Side-chain replacements in a nanobody designed against a ketosteroid isomerase-related protein

The target is a ketosteroid isomerase-related protein from Actinomycetes. The site addressed here spans helices, strands and loops, and combines hydrophobic side chains with both acidic and basic ones.

Target sequence: MTERDHGVAGPREIVERLRRGLLGEAGAVEFTEDAVYETPFALPGMARRFTGRAAIQRHLADRAAEGMRAALDIREAVATIYDTTDPEVVAFEFDLSGVRSENAAALAGTPFRFTSSIGVLRARDGQIAHWRDFPNFLGGAEAAGALPRLAALLGGQTMP

The binder is a nanobody (VHH) of 121 residues, with this starting sequence: QVQLVESGGGLVQPGGSLRLSCAASGISISSASAGWYRQAPGKQRELVARSAGGDPPEYADSVKGRFTISRDNDKSTVYLQMNSLKPEDTAVYYCNIRKIRYYDLGVIDSWGQGTQVTVSS

Backbone model:
Amino acid sequence: MTERDHGVAGPREIVERLRRGLLGEAGAVEFTEDAVYETPFALPGMARRFTGRAAIQRHLADRAAEGMRAALDIREAVATIYDTTDPEVVAFEFDLSGVRSENAAALAGTPFRFTSSIGVLRARDGQIAHWRDFPNFLGGAEAAGALPRLAALLGGQTMP
Amino acid sequence: QVQLVESGGGLVQPGGSLRLSCAASGISISSASAGWYRQAPGKQRELVARSAGGDPPEYADSVKGRFTISRDNDKSTVYLQMNSLKPEDTAVYYCNIRKIRYYDLGVIDSWGQGTQVTVSS
């Protein structure tokens, strides 16, 4: 008998809470103590795996403070959620749109839209137990005006 | 501003051990790539160990099985445990922290000032 049978949030509701978090709503998503968060498509030199609630929360807080808010003023987030044969697991896409901020230099003030990530998420006890997150670094770099930086990272040495 | 301060170097006999520390300030290292490099007199700086979190660490062949890179994210500190030290390990050891921000891809690439390790009879 799964925790889902006792009225705890399932993976679809958890993804909806993640979506609201992208728009700035505080608070609603918890990880299991032993949760795993992975980003298998992260660029070379980026961390790709975090184990445990504290490590994951610190990483995601750092991303929220550093990344998207620097160049992109997100005004809309849309989730497309796909059920799987396992009732504790969903796949999903997030599409983001809004206006480029002053940190987008010559692109500031212009609209943007892109699919920001695909994910596969397992819920346990109303919490995230495993999340494989596939951020769209190409689309994100294009939206943020960072394609020249992406090209340099892919074409040059990232270490001395 | 990002600052890296290495400590733990010194003089040690062959076969001995040292633990190097690199304290980072002005940056969260939880998602950063952290590395140790060394430079002996007259030689180019070479990679000793690197950890990007989640992946197995990378080590130079000459130190595998003897050195271990680790980190404590709560203390913003990266470590290099060096066991079974040899005279060939004598060098200045440098800490490197590299972080690439999501989407705008800004790069932080910071180096410490180095700490001397001397292995001699």

Numbering is sequential along each chain and follows no antibody scheme. All structures are models, and every effect on binding is predicted from them rather than measured.

In the starting design, the binder's third complementarity-determining loop (CDR3) supplies most of the interface, laying Ile100, Tyr102, Tyr103 and Leu105 against a surface that includes target Leu43, Met46, Phe137 and Leu153. CDR1 meets the target helix bearing Arg58 and Asp62, where Asp74 of the binder's framework also forms a salt bridge. Each mutant is made from the best design so far and compared with it.

The first mutant is Ser31Val + Ser33Asn + Arg98Lys. In CDR1, Ser31 rests on target Phe50 and Ser33 grazes target Gly45, while Arg98 in CDR3 lies against target Thr158. Predicted affinity decreases sharply. The model finds no reliable bound arrangement, so there are no new contacts to interpret, and no single replacement can be blamed.

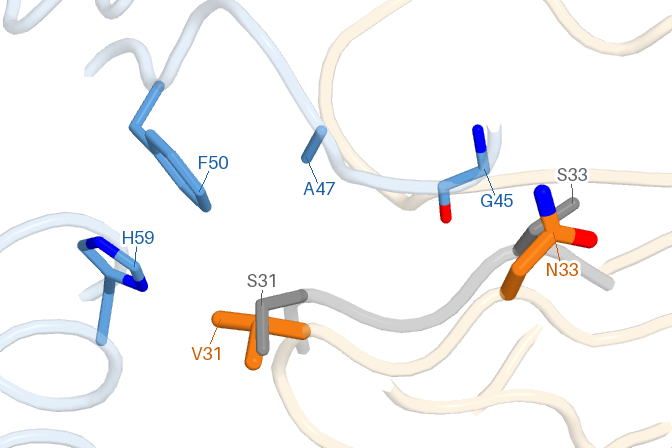
Ser31Val and Ser33Asn near target Gly45, Ala47, Phe50 and His59, with old side chains in gray, new ones in orange and target residues in blue. The close-ups each come from a single predicted structure, whose polar contacts are dashed; the text goes by what most predictions agree on, which may be fewer bonds.

Gly106Asp adds an acidic side chain in CDR3, where the glycine only brushes target Arg149. This is predicted to boost binding, and it is carried forward. Asp106 forms a salt bridge with that arginine, and binder Arg101 no longer sits close to it. The gain probably comes from giving a positive target residue a complementary neighbour in place of a repulsive one.

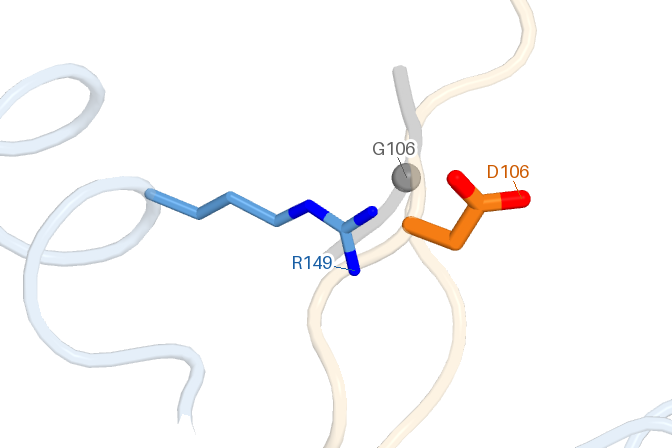
Gly106Asp beside target Arg149.

Arg98Asp reverses the charge of a CDR3 residue that now has only glancing contact with target Leu153, Gln157 and Met159. By the model, the mutant is far less likely to bind. It cannot be placed on the target with confidence, an effect that the arginine's marginal contacts do not explain.

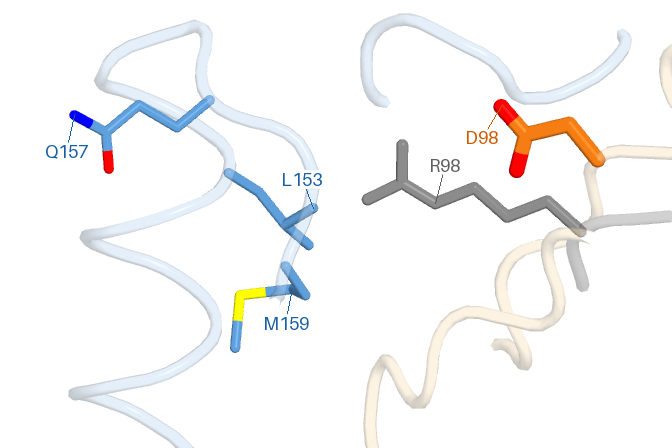
Arg98Asp with target Leu153, Gln157 and Met159.

Arg98Gly removes the same lightly engaged side chain altogether. Predicted affinity again falls steeply, and no dependable complex emerges. Since glycine adds no negative charge, a shared explanation may be that this position needs a large side chain to support the shape of CDR3.

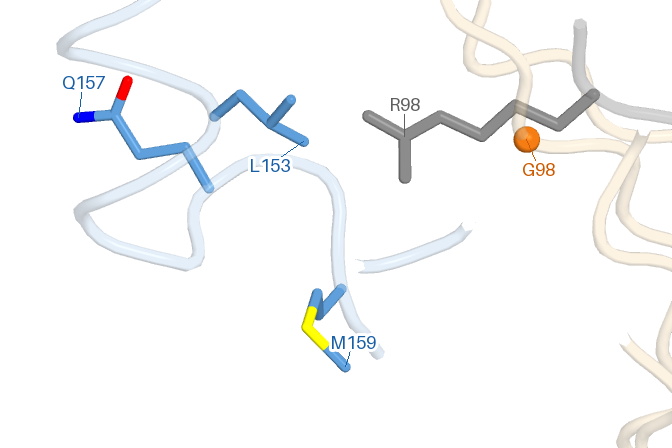
Arg98Gly with target Leu153, Gln157 and Met159.

Asp109Met alters a CDR3 residue with no persistent contact to the target. Predicted binding is essentially unchanged, and the aspartate stays. The methionine reaches target Pro160, but touching the very end of a chain, which is often mobile, may be worth little.

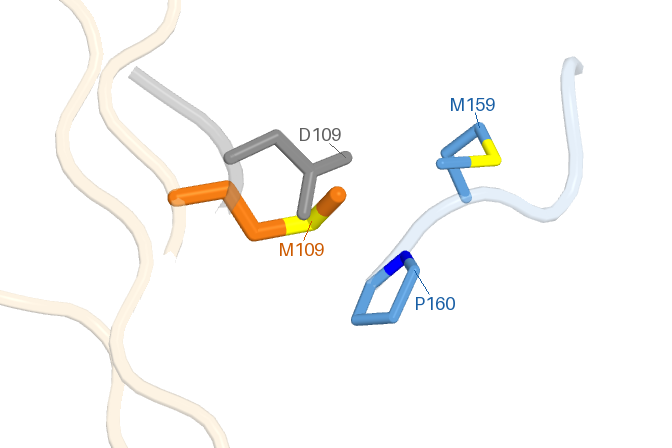
Asp109Met near target Met159 and Pro160.

Ala52Lys + Arg101Trp + Leu105Met spans two loops. Ala52 in CDR2 touches target Ala47; in CDR3, Arg101 lies along target Glu66 and Ala70, and Leu105 sits among target Leu43, Arg149, Leu150 and Leu153. The combination is predicted to diminish binding greatly. Lys52 adds contact with target Gly45, Trp101 hydrogen-bonds to the backbone of target Glu66, and Met105 shifts toward target Phe137 and Ala146. Binder Tyr102 and Tyr103 both lose hydrophobic contacts, which may outweigh these additions, although the replacement responsible is not isolated.

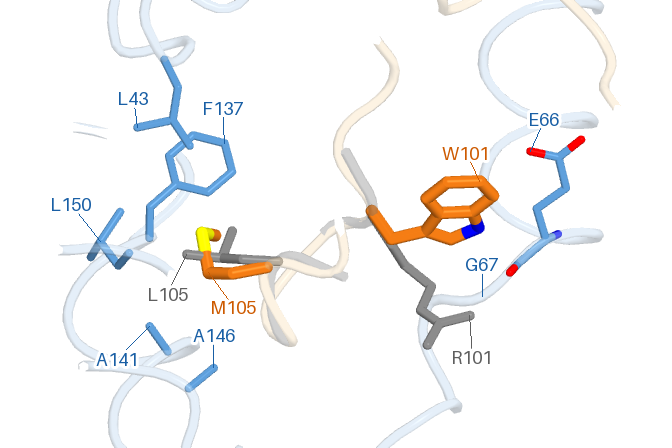
Leu105Met and Arg101Trp with target Leu43, Glu66, Phe137, Ala146 and Leu150.

Arg101Glu reverses the charge of the residue lying along target Glu66 and Ala70. Predicted affinity decreases. Glu101 still touches target Glu66, and binder Lys99 loses its salt bridge to target Asp62. An added carboxylate probably suits this acidic stretch of helix poorly.

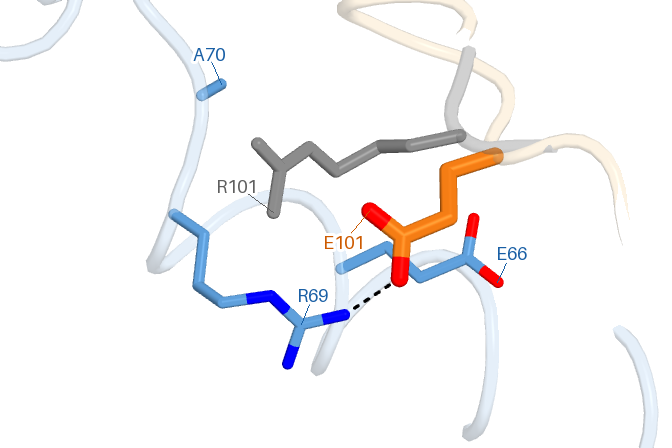
Arg101Glu beside target Glu66, Arg69 and Ala70.

Gly54Ser changes a CDR2 glycine that skims target Ala47 and Arg49. The model makes this mutant far more likely to bind, and it becomes the best design so far. Ser54 pairs its backbone with that of target Arg49, lies against target Phe50 and Thr51, and hydrogen-bonds to the threonine's side chain and backbone. Binder Asp55 also settles against target Ala47 and Arg48. A small hydroxyl-bearing residue, less flexible than glycine, plausibly secures CDR2 along this strand.

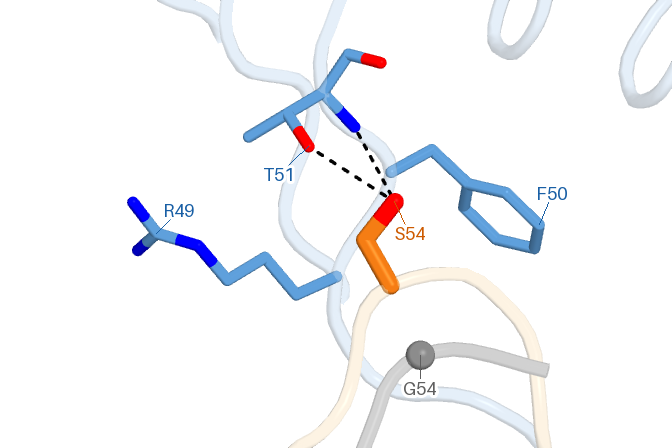
Gly54Ser with target Arg49, Phe50 and Thr51.

Ser30Arg lengthens a CDR1 residue that rests against target Arg58 and Asp62. The replacement is predicted to diminish binding. The new arginine lies against target Arg58 and forms no salt bridge with the aspartate, so repulsion between positive charges is the likely cost.

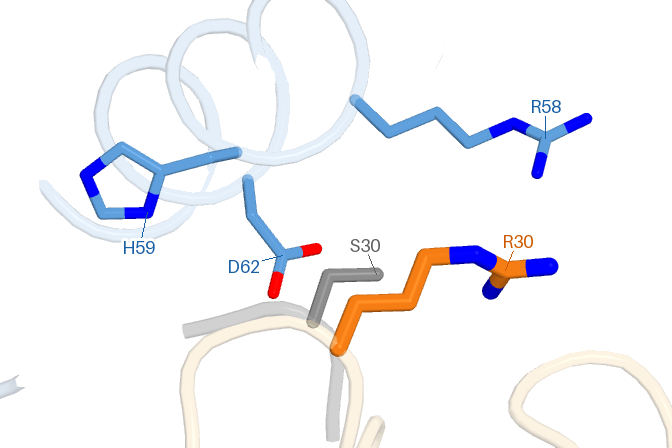
Ser30Arg near target Arg58, His59 and Asp62.

Lys99Pro + Tyr103Leu + Leu105Arg falls entirely within CDR3. Lys99 forms salt bridges with target Asp62 and Glu66; Tyr103 contacts a patch including target Phe114, Pro135 and Phe137 and hydrogen-bonds to the backbone of target Ser116; Leu105 occupies its leucine-rich niche. A large decrease in predicted affinity follows. The binder shifts position, with Leu103 now on target Ala141 and Leu150, and Pro99 and Arg105 scarcely engaged. Losing charge pairing and hydrophobic fit together probably unseats the loop, though the contributions cannot be separated.

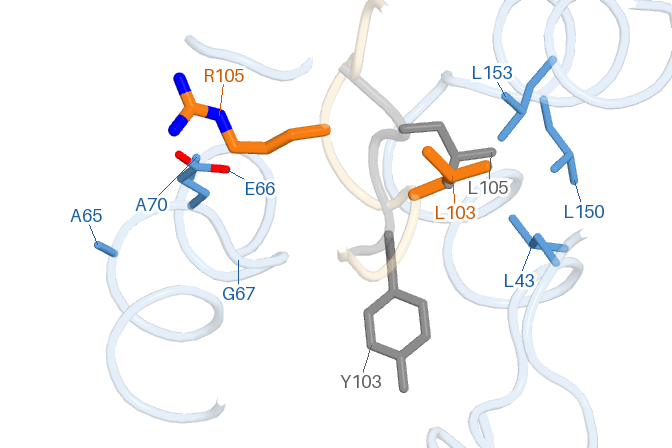
Tyr103Leu and Leu105Arg with target Leu43, Glu66, Ala70, Leu150 and Leu153.

Leu105Phe puts an aromatic ring where the leucine meets target Leu43, Arg149, Leu150 and Leu153. This mutant is less likely to bind, by the model. Phe105 lies instead on target Phe137 and Ala141, while binder Tyr102 loses target Met46 and binder Tyr103 loses its hydrogen bond to target Ser116. The ring seems to fit the leucine's niche badly and to disturb the tyrosines.

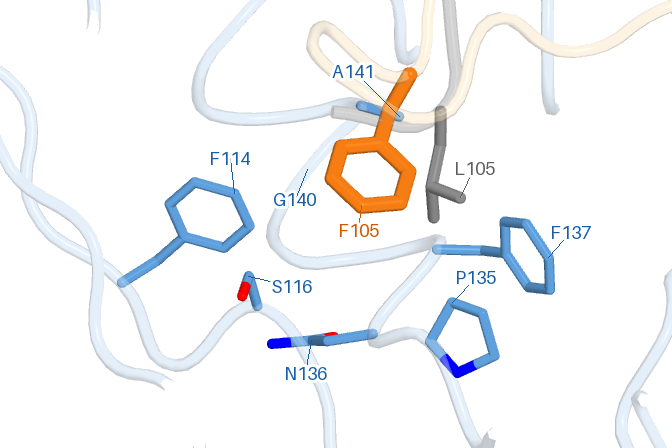
Leu105Phe, with the old binder laid onto the new pose, near target Phe114, Ser116, Phe137 and Ala141.

In Gly53Pro + Asp55Leu + Leu105Met, the CDR2 glycine lightly touches target Ala47, Arg49 and Phe50, the aspartate hydrogen-bonds to the backbone of target Arg48 and Arg49, and the leucine sits among the target leucines. Predicted affinity drops heavily, and the model gives no trustworthy placement. Proline may distort CDR2, and a leucine side chain cannot make the aspartate's hydrogen bonds, but this mutant isolates neither effect.

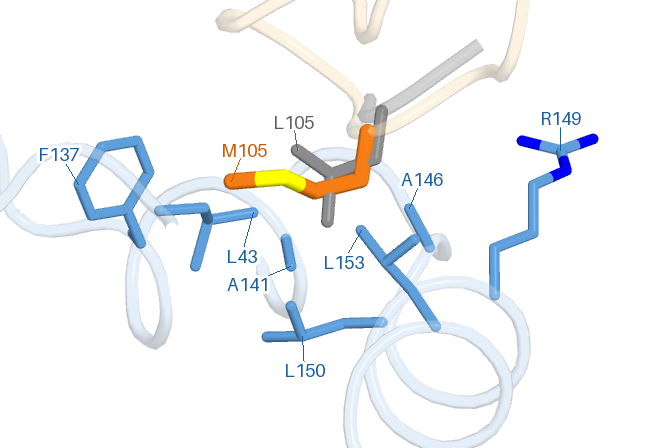
Leu105Met with target Leu43, Phe137, Arg149, Leu150 and Leu153.

Ser31Met replaces a CDR1 serine that now hydrogen-bonds to target His59 and Asp62. Binding is predicted to weaken. Met31 lies against target Asp62 and Arg63 without those bonds, and binder Lys99 loses its salt bridge to the same aspartate. This polar spot appears to prefer a small hydrogen-bonding group to hydrophobic bulk.

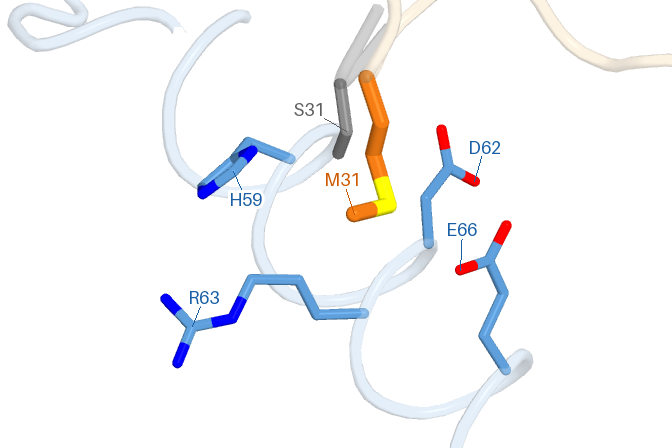
Ser31Met beside target His59, Asp62, Arg63 and Glu66.

Tyr102Trp enlarges the CDR3 ring that sits against target Met46, Arg63, Pro135 and Phe137. Predicted affinity stays about level, so tyrosine is retained. The tryptophan keeps most of these partners and exchanges target Met46 for Thr39, suggesting that either aromatic residue can fill the space.

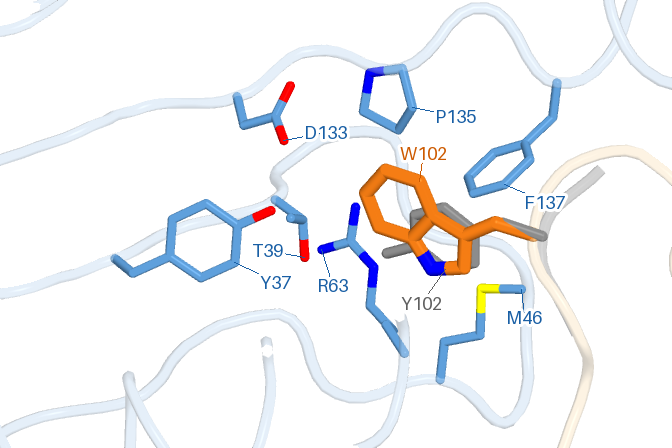
Tyr102Trp among target Thr39, Met46, Arg63, Pro135 and Phe137.

Asp55Ile changes only the CDR2 aspartate, which touches target Ala47 and Arg48 and hydrogen-bonds to the target backbone there. By the model, binding becomes much less likely, and no convincing complex is found. The branched, nonpolar side chain cannot accept hydrogen bonds, which suggests that those bonds help anchor CDR2 and agrees with the earlier mutant containing Asp55Leu.

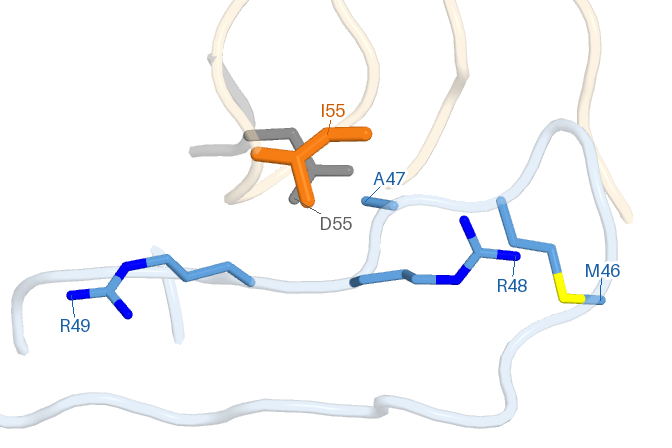
Asp55Ile, laid onto the earlier design's pose, with target Met46, Ala47, Arg48 and Arg49.

Ser54Met + Lys99His + Ile100Trp alters the serine bonded to target Thr51, the lysine paired with target Asp62 and Glu66, and a CDR3 isoleucine resting on target Met46 and Leu153. Together they are predicted to diminish binding severely. Met54 keeps the backbone pairing but loses the hydrogen bonds to the threonine, His99 offers a hydrogen bond to the glutamate in place of the salt bridges, and Trp100 additionally reaches target Leu43. The polar losses may outweigh the added bulk, though individual effects remain unresolved.

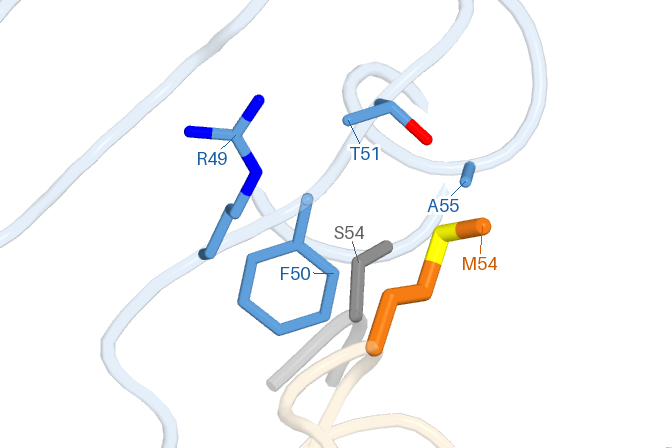
Ser54Met with target Arg49, Phe50, Thr51 and Ala55.

Ser30Ile + Arg98Tyr + Ile108Thr involves CDR1 and CDR3. Ser30 lies against target Arg58 and Asp62, Arg98 grazes target Leu153 and Gln157, and Ile108 has no lasting target contact. Predicted affinity increases, and all three replacements are kept. Ile30 extends its contacts to target Phe50 and His59, Tyr98 rests on target Gly45 and Pro160, and Thr108 remains unengaged. Better packing may compensate for the hydrogen bonds lost by binder Ser28 and Ser31, but the credit belongs to the set.

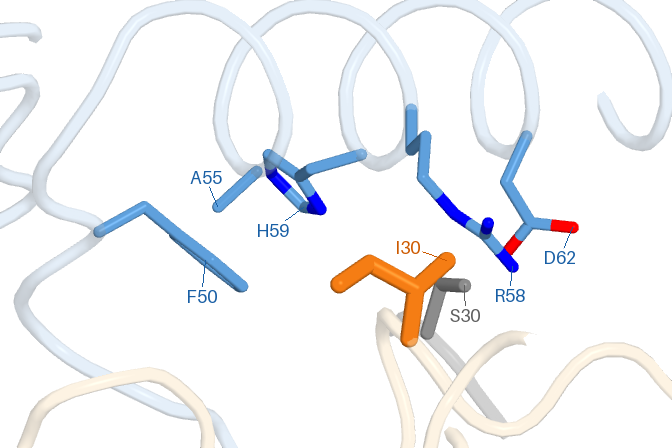
Ser30Ile among target Phe50, Ala55, Arg58, His59 and Asp62.

The best design overall carries Ser30Ile + Gly54Ser + Arg98Tyr + Gly106Asp + Ile108Thr. It is predicted to be far more likely to bind than the starting design, and its interface is modelled with confidence.

Final sequence: QVQLVESGGGLVQPGGSLRLSCAASGISIISASAGWYRQAPGKQRELVARSAGSDPPEYADSVKGRFTISRDNDKSTVYLQMNSLKPEDTAVYYCNIYKIRYYDLDVTDSWGQGTQVTVSS

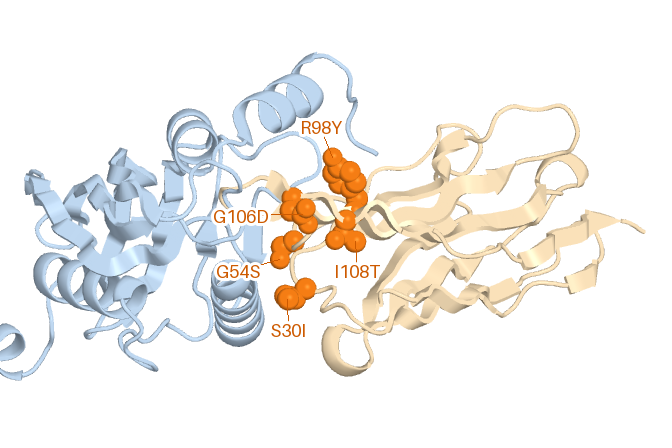
The whole final complex, with the target in pale blue, the binder in pale orange and side chains that differ from the start as orange spheres.

The predictions favor a binder whose CDR3 covers the target's hydrophobic surface with closely fitting side chains. Binder Ile100 lies on target Met46 and Leu153, position 102 accepts tyrosine or tryptophan, and Tyr103 combines ring packing with a hydrogen bond to the target backbone. At position 105, leucine is preferred to phenylalanine. Around this core, the favored charges complement the target: binder Lys99 faces target Asp62 and Glu66, binder Asp106 faces target Arg149, and binder Asp74 faces target Arg58.

In CDR2, the predictions favor small polar residues, with Ser54 and Asp55 hydrogen-bonding along target residues 48 to 51. In CDR1, they favor serine at position 31. Isoleucine at 30 and tyrosine at 98 are supported only as a group with threonine at 108. The changes to avoid, by the model, are placing like charges together at binder positions 30 and 101, shrinking position 98 to glycine or aspartate, and exchanging the hydrogen-bonding side chains at 31 and 55 for hydrophobic ones.